# Tuning a minibinder against a four helix bundle protein

Target, a four helix bundle protein: MSKTSFENLVVYQLAAQLSDEVWDIVKGWPRFERNTIGTQLVRAVDSVGANLAEGAGHGSEADNRRFVYIARGSLYEAKHWLHRAHRRGLLLADDVETLQPMMKKLFPKLNAYLNSIG

Starting binder, 73 residues: MSKRRTRAERRRLRRINRRALEAIRSSSSSAEIISKLTDEALEAAAKLMSFSQYFDGENNDEFFKAYRAYLKQ

Modelled complex:
């Protein structure tokens, strides 16, 4: 356990960046889409960083690992909602250009972090 | 990289995006997609097709080959 440790984690920083980008994108959606799929997507993506932070705050590796698993589940859910948003035409070309490399980087970093715990 | 855009700019980009999606969905060939769209809408189509490939393995390799050839002209 390190002091203020979760903010220094590369995986946390990437999750937070994805959260901020998704927030800005969803805020621009029409009301119906923002209030339905947007709510689900924002919740799922915000849960990634939140669970990483909570896991890092616990005193045992077992507790940390449990929360990192939950974070990975949330990232898969976020990927699902991004796929639905893409299929429904909600993501602009500039949105996907930004999101794709973030998603491609975050999954391997999250798995690497999880493996580093045990 | 996130860009803040005005309401009017976002509406314009949404229209370009719809034209790109319509061309992708309605065309039978990469040449047809390229011929139907302005260069700006074609660039949007390329980005959207790349993201489709990320999610579901949609094979867009022939489009990207044609698009690169078009850009060299």
């Amino acid at each position: 356990m390190s002091k203020t440790s979760f903010e220094n984690l590369v995986v946390y920083q990437l999750a937070a960046q994805l959260s901020d980008e998704v927030w800005d994108i969803v805020k621009g959606w029409p009301r119906f889409e923002r209030n339905t799929i947007g709510t689900q997507l924002v919740r799922a993506v915000d849960s990634v960083g939140a669970n990483l932070a909570e896991g890092a705050g616990h005193g045992s590796e077992a507790d940390n690992r449990r929360f990192v698993y939950i974070a990975r589940g949330s990232l898969y859910e976020a990927k699902h909602w991004l796929h639905r948003a893409h299929r429904r035409g909600l993501l602009l070309a500039d949105d996907v250009e930004t999101l794709q490399p973030m998603m491609k980087k975050l999954f391997p970093k999250l798995n690497a972090y999880l493996n580093s715990i045990g | 990289m996130s860009k803040r855009r005005t309401r009017a700019e976002r509406r314009r980009l949404r229209r370009i995006n719809r034209r790109a999606l319509e061309a992708i969905r309605s065309s039978s060939s990469s040449a047809e997609i390229i011929s139907k769209l302005t260069d700006e809408a074609l660039e949007a189509a390329a980005k959207l097709m790349s993201f489709s490939q990320y999610f579901d393995g949609e094979n867009n390799d022939e489009f990207f080959k044609a698009y690169r050839a078009y850009l060299k002209q």

The site is mostly helical. It includes target K79, L82, H83, H86 and R87, a loop carrying L91 and L92, and a helical stretch from A93 onward that is rich in acidic residues. The binder meets it mainly through helices 1 and 3.

All structures and binding changes here are computed, not measured at the bench. Each mutant is compared with the parent sequence, meaning the best design so far.

## 1. R25Q and S52I

In the binder, R25 (helix 1) hydrogen bonds to the backbone of target R87, and S52 (helix 3) to target H86. Predicted affinity is sharply diminished, so the parent sequence stays. The mutant cannot be placed reliably on the target. Losing either hydrogen bond could be responsible, but the paired swaps cannot be separated.

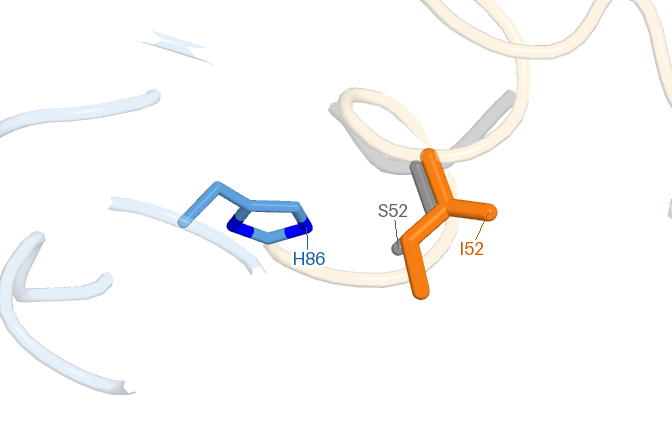
S52I beside target H86, with the old side chain gray, the new one orange and target residues blue. These views use one predicted model apiece and draw its polar contacts as dashes; the description keeps to bonds found in a majority of the models.

## 2. N17L and L48M

Binder N17 (helix 1) hydrogen bonds to the target backbone at L91 and A93 and rests against L92. Binder L48 (helix 3) contacts target H86, A93 and V96, with a backbone hydrogen bond to H86. The pair is strongly unfavorable for modelled binding and is dropped. No dependable complex emerges. Leucine cannot replace asparagine's side-chain hydrogen bonds, a plausible cause, though methionine may also fit poorly.

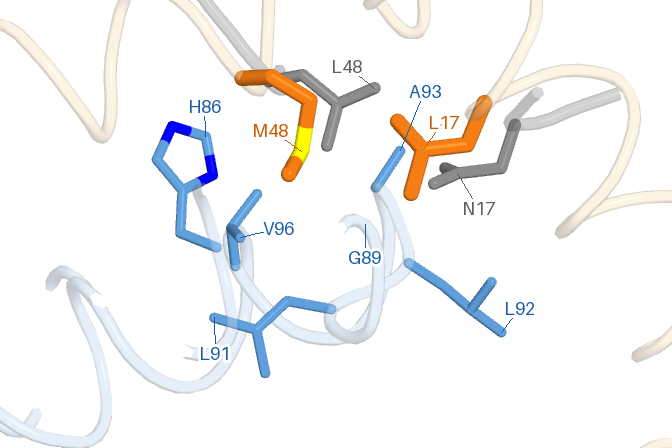
L48M and N17L with target H86, L91, L92, A93 and V96.

## 3. R10Y

Binder R10, in helix 1, only grazes target G28. This mutant is predicted to bind better, and it becomes the parent sequence. Y10 lies against target G28 and L92, while binder R5 loses its salt bridge to target D94 and binder R14 its hydrogen bond to the G28 backbone. An aromatic ring covering this nonpolar patch is probably worth more than those polar links.

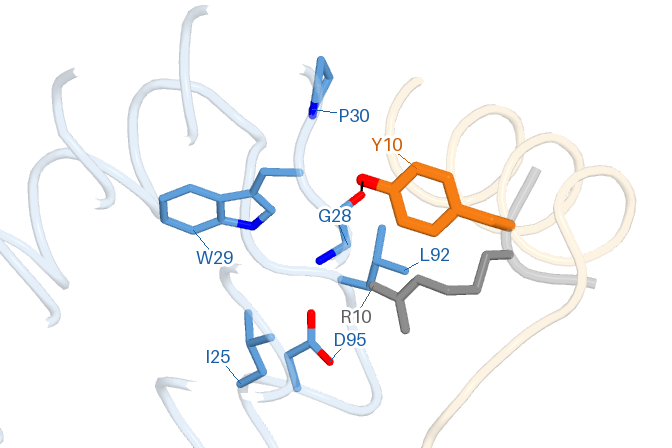
R10Y among target G28, W29, P30 and L92.

## 4. R14L and L21H

On binder helix 1, R14 now leans on target L92, and L21 brushes target G89. The mutant looks like a much worse binder in the prediction and is set aside. Its placement is uncertain, as is the cause: arginine's reach may matter, or histidine may be too polar for position 21.

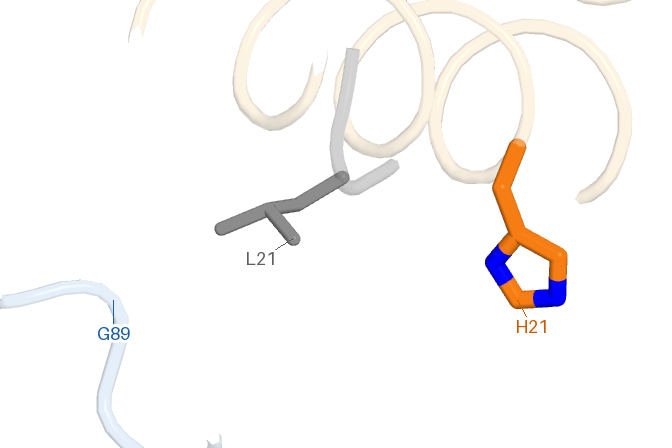
L21H near target G89, with the mutant laid onto the parent's pose.

## 5. R15A and S52I

Binder R15 (helix 1) has no lasting target contact, while S52 hydrogen bonds to target H86. Computed affinity falls far below that of the parent sequence, which is kept. No trustworthy binding arrangement appears. Both mutants containing S52I fare badly, which casts suspicion on replacing the small hydroxyl with a branched hydrocarbon, although neither isolates that swap.

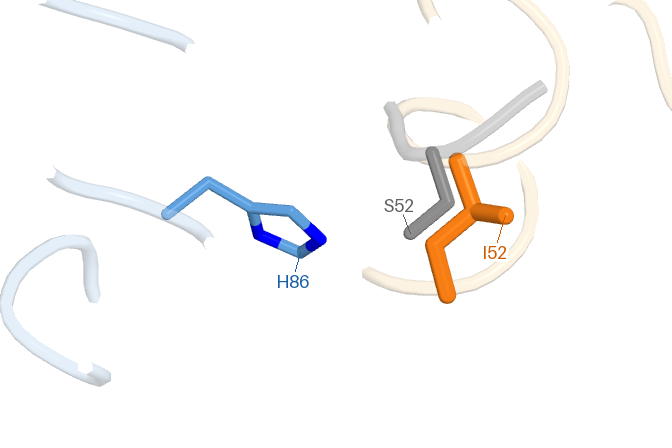
S52I next to target H86.

## 6. A44S and S50D

On binder helix 3, A44 skims target A93, and S50 hydrogen bonds to target Q100. The swaps are neutral for predicted binding and are not kept. S44 remains in marginal contact with A93, and D50 only just reaches Q100. The serine's hydrogen bond therefore seems dispensable.

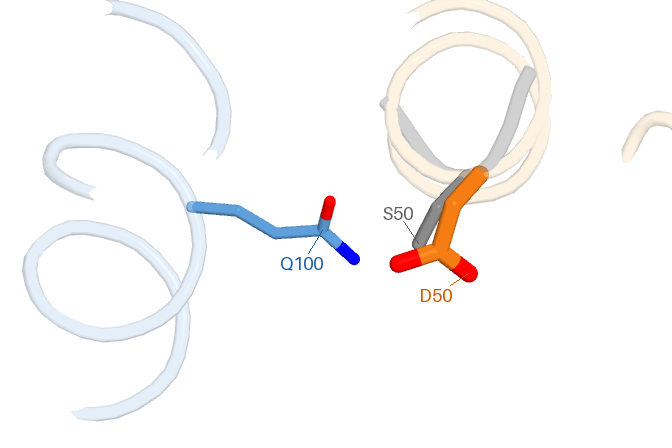
S50D beside target Q100.

## 7. A8E

Binder A8 sits in helix 1 without consistently touching the target. The modelled interface binds about as before, so the parent sequence stands. E8 does not engage the target either, which probably explains why the added charge is tolerated.

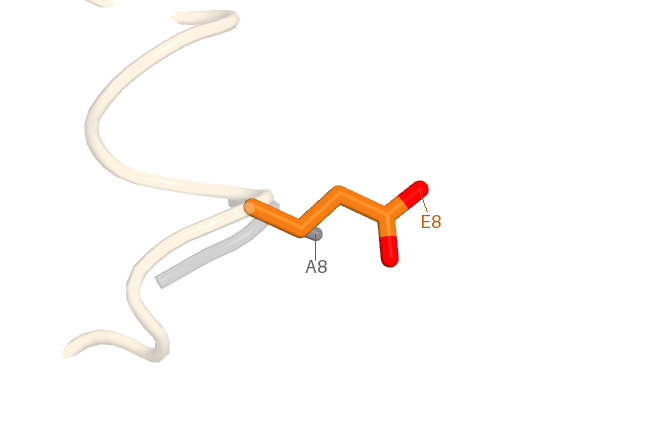
A8E, with no target residue close enough to draw.

## 8. Y10R and S52L

Binder Y10 covers target G28 and L92, and binder S52 hydrogen bonds to target H86. The mutant is expected to be a far weaker binder and is discarded.

R10 finds no stable partner, and L52 presses against H86 without the hydrogen bond. Binder R5 switches its salt bridge from target D95 to D94, and binder Y54 loses contact with target Q100. Undoing the tyrosine presumably explains part of the drop, but the loss exceeds the earlier gain, suggesting that S52L hurts too.

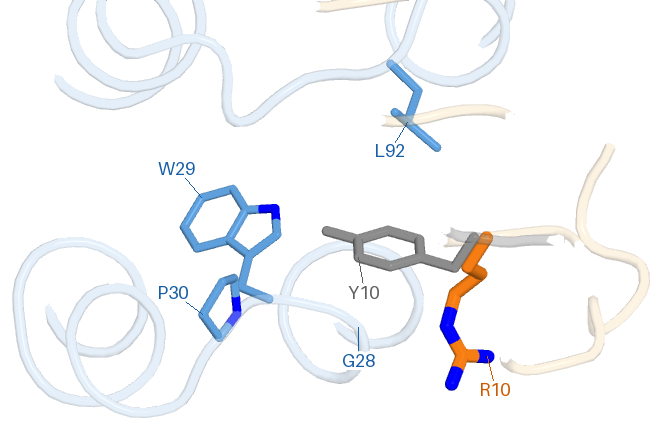
Y10R with target G28, W29, P30 and L92.

## 9. M49A

Binder M49, in helix 3, makes no persistent contact with the target. Predicted affinity is greatly reduced, so methionine stays. The mutant has no reliable docked position, and target contacts do not explain why. Methionine may support the binder's own fold, holding the neighboring interface residues in place.

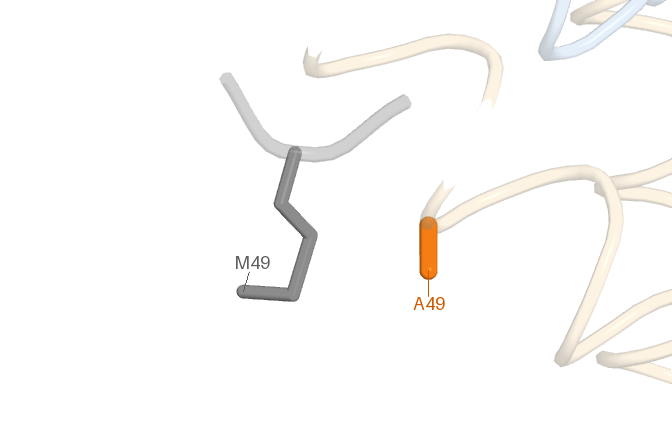
M49A laid onto the parent's pose, with no target residue near enough to show.

## 10. R11E and F55I

Binder R11 (helix 1) has no regular target partner, while F55 (helix 3) rests on target K79, L82 and H83. The pair is favorable for computed binding, and both swaps join Y10 in the parent sequence.

I55 sits against target K79, H83 and H86. Binder D56 gains contact with target H83 and a salt bridge to R87, while binder L48 loses target V96. The smaller hydrophobic side chain may let this end of the helix settle closer, but a contribution from the charge reversal at position 11 cannot be excluded.

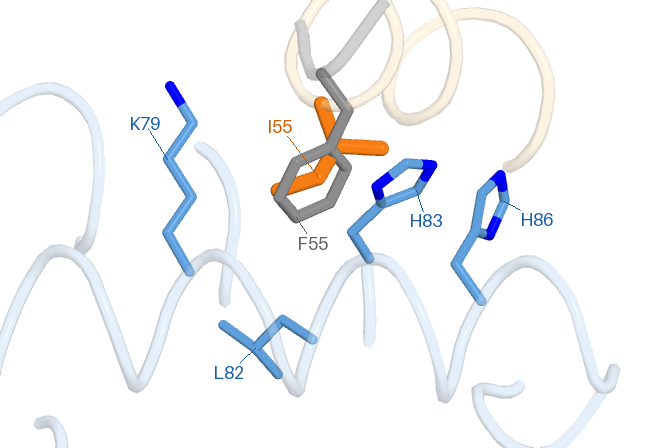
F55I among target K79, L82, H83 and H86.

## 11. M1R and S2K

In the binder's N-terminal loop, M1 lightly touches target E21, and S2 grazes target E21 and D24. This mutant is predicted to bind much like the parent sequence and is not adopted. R1 has no settled contact, while K2 forms a salt bridge with E21. An ion pair on a presumably mobile tail may do little more than repay the cost of displacing water.

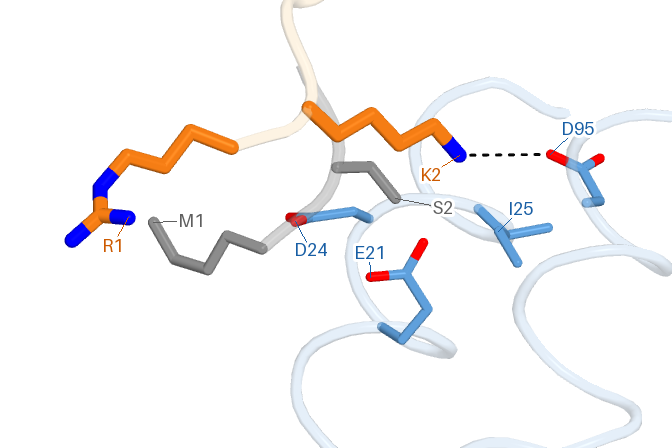
S2K and M1R near target E21, D24, I25 and D95.

## 12. N17K and F51K

Binder N17 hydrogen bonds to the target backbone at L91 and A93. Binder F51 (helix 3) nestles among target H86, L91, V96 and Q100, with a backbone hydrogen bond to Q100. In the model this looks like a far poorer binder, so neither swap is kept. No convincing complex forms. Lysine probably suits neither the close hydrogen bonding at 17 nor the partly hydrophobic pocket around 51, though either swap could dominate.

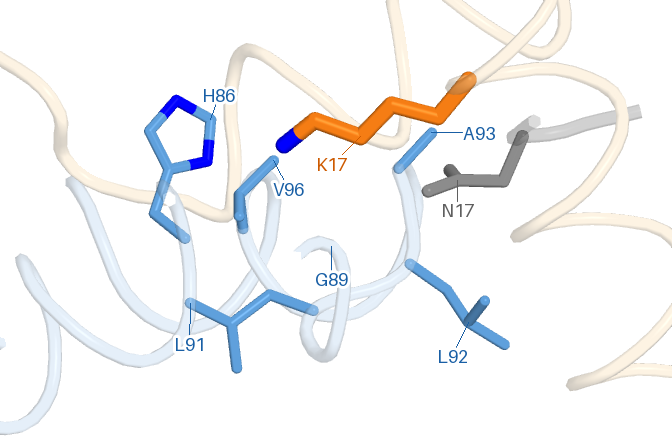
N17K laid onto the parent's pose, near target L91, L92 and A93.

## 13. I55S

Binder I55 lies against target K79, H83 and H86. Expected affinity is diminished, and isoleucine stays. S55 makes only glancing contact with H83 and H86 and no longer reaches K79. This lone swap suggests that the position needs enough nonpolar bulk to cover the histidine rings and the lysine's hydrocarbon stem.

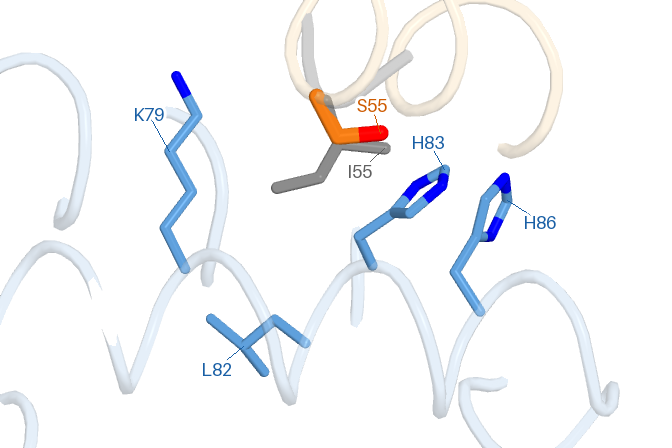
I55S with target K79, L82, H83 and H86.

## 14. E58T

Binder E58, in the loop after helix 3, has no sustained target contact. The swap is neutral for modelled binding and is not carried forward. T58 also stays clear of the target, but binder D56 loses its salt bridge to target R87. That bridge apparently contributes little by itself.

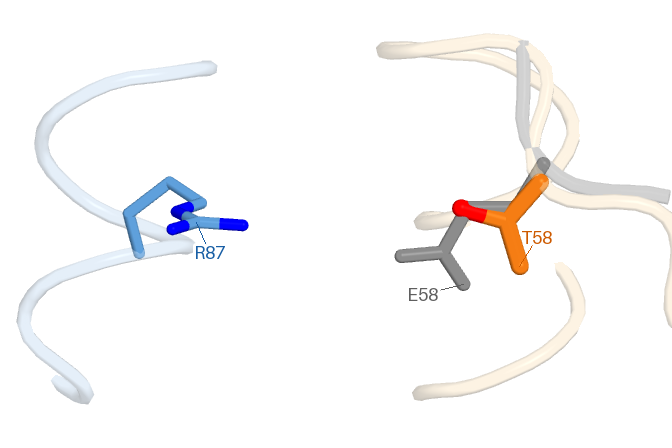
E58T with target R87.

## 15. S2R and S50D

Binder S2 brushes target E21 and D24, and binder S50 hydrogen bonds to target Q100. The computed interface binds about equally well, leaving the parent sequence unchanged. R2 forms salt bridges with target E21 and D95. D50 scarcely meets Q100, and binder F51 loses its backbone hydrogen bond to that residue. Gains and losses might cancel, but earlier mutants at these positions suggest that both are simply small.

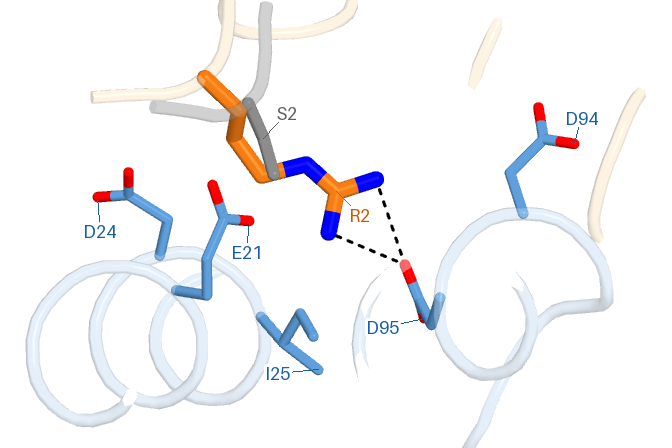
S2R near target E21, D24, D94 and D95.

## 16. M1R

Binder M1, at the tip of the N-terminal loop, makes faint contact with target E21. The mutant looks neither better nor worse in predicted binding and is not retained. R1 holds no target residue consistently, as in mutant 11, so the terminus probably matters little.

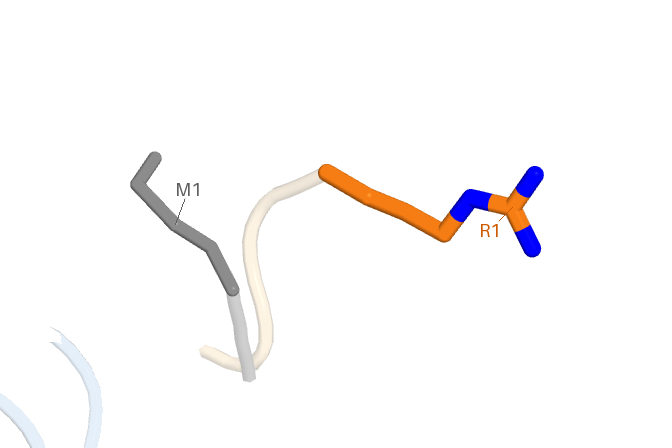
M1R, with the old binder laid onto the new pose and no target residue close enough to draw.

## What this target wants from a binder

The best design overall is mutant 10, which carries R10Y, R11E and F55I and is predicted to bind far better than the start.

Final sequence: MSKRRTRAEYERLRRINRRALEAIRSSSSSAEIISKLTDEALEAAAKLMSFSQYIDGENNDEFFKAYRAYLKQ

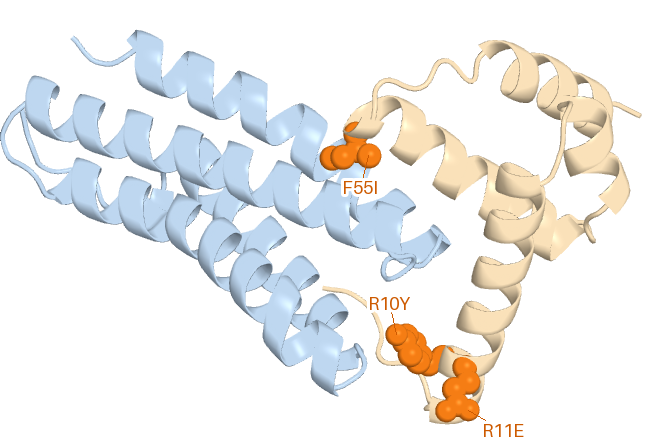
The final complex, with the target pale blue, the binder pale orange and side chains that differ from the start as orange spheres.

On binder helix 1, the predictions favor tyrosine at 10, which in the final complex rests on target L92 and hydrogen bonds to the G28 backbone. They also favor keeping asparagine at 17 to bond with the target backbone at L91 and A93, although that evidence comes from paired swaps.

On binder helix 3, they favor phenylalanine at 51 in the pocket by target L91 and V96, and a small hydrogen-bonding serine at 52 facing target H86, again judging from paired swaps. Position 55 does better with hydrophobic isoleucine than with serine. Binder L48, K47 (paired with target D94 and E97) and Y54 (against target K79, Q100, M103 and K104) round out the main contact surface, though the last two are untested.

The predictions argue against lysines at binder 17 and 51 together, bulky aliphatic residues at 52, and trimming M49 to alanine, even though it has no evident target partner. The pairs that replace binder R25, or R14 and L21, also call for caution. Extra salt bridges from the binder's N-terminus bring no clear predicted gain, so close packing and well-placed hydrogen bonds appear to count for more than added charge.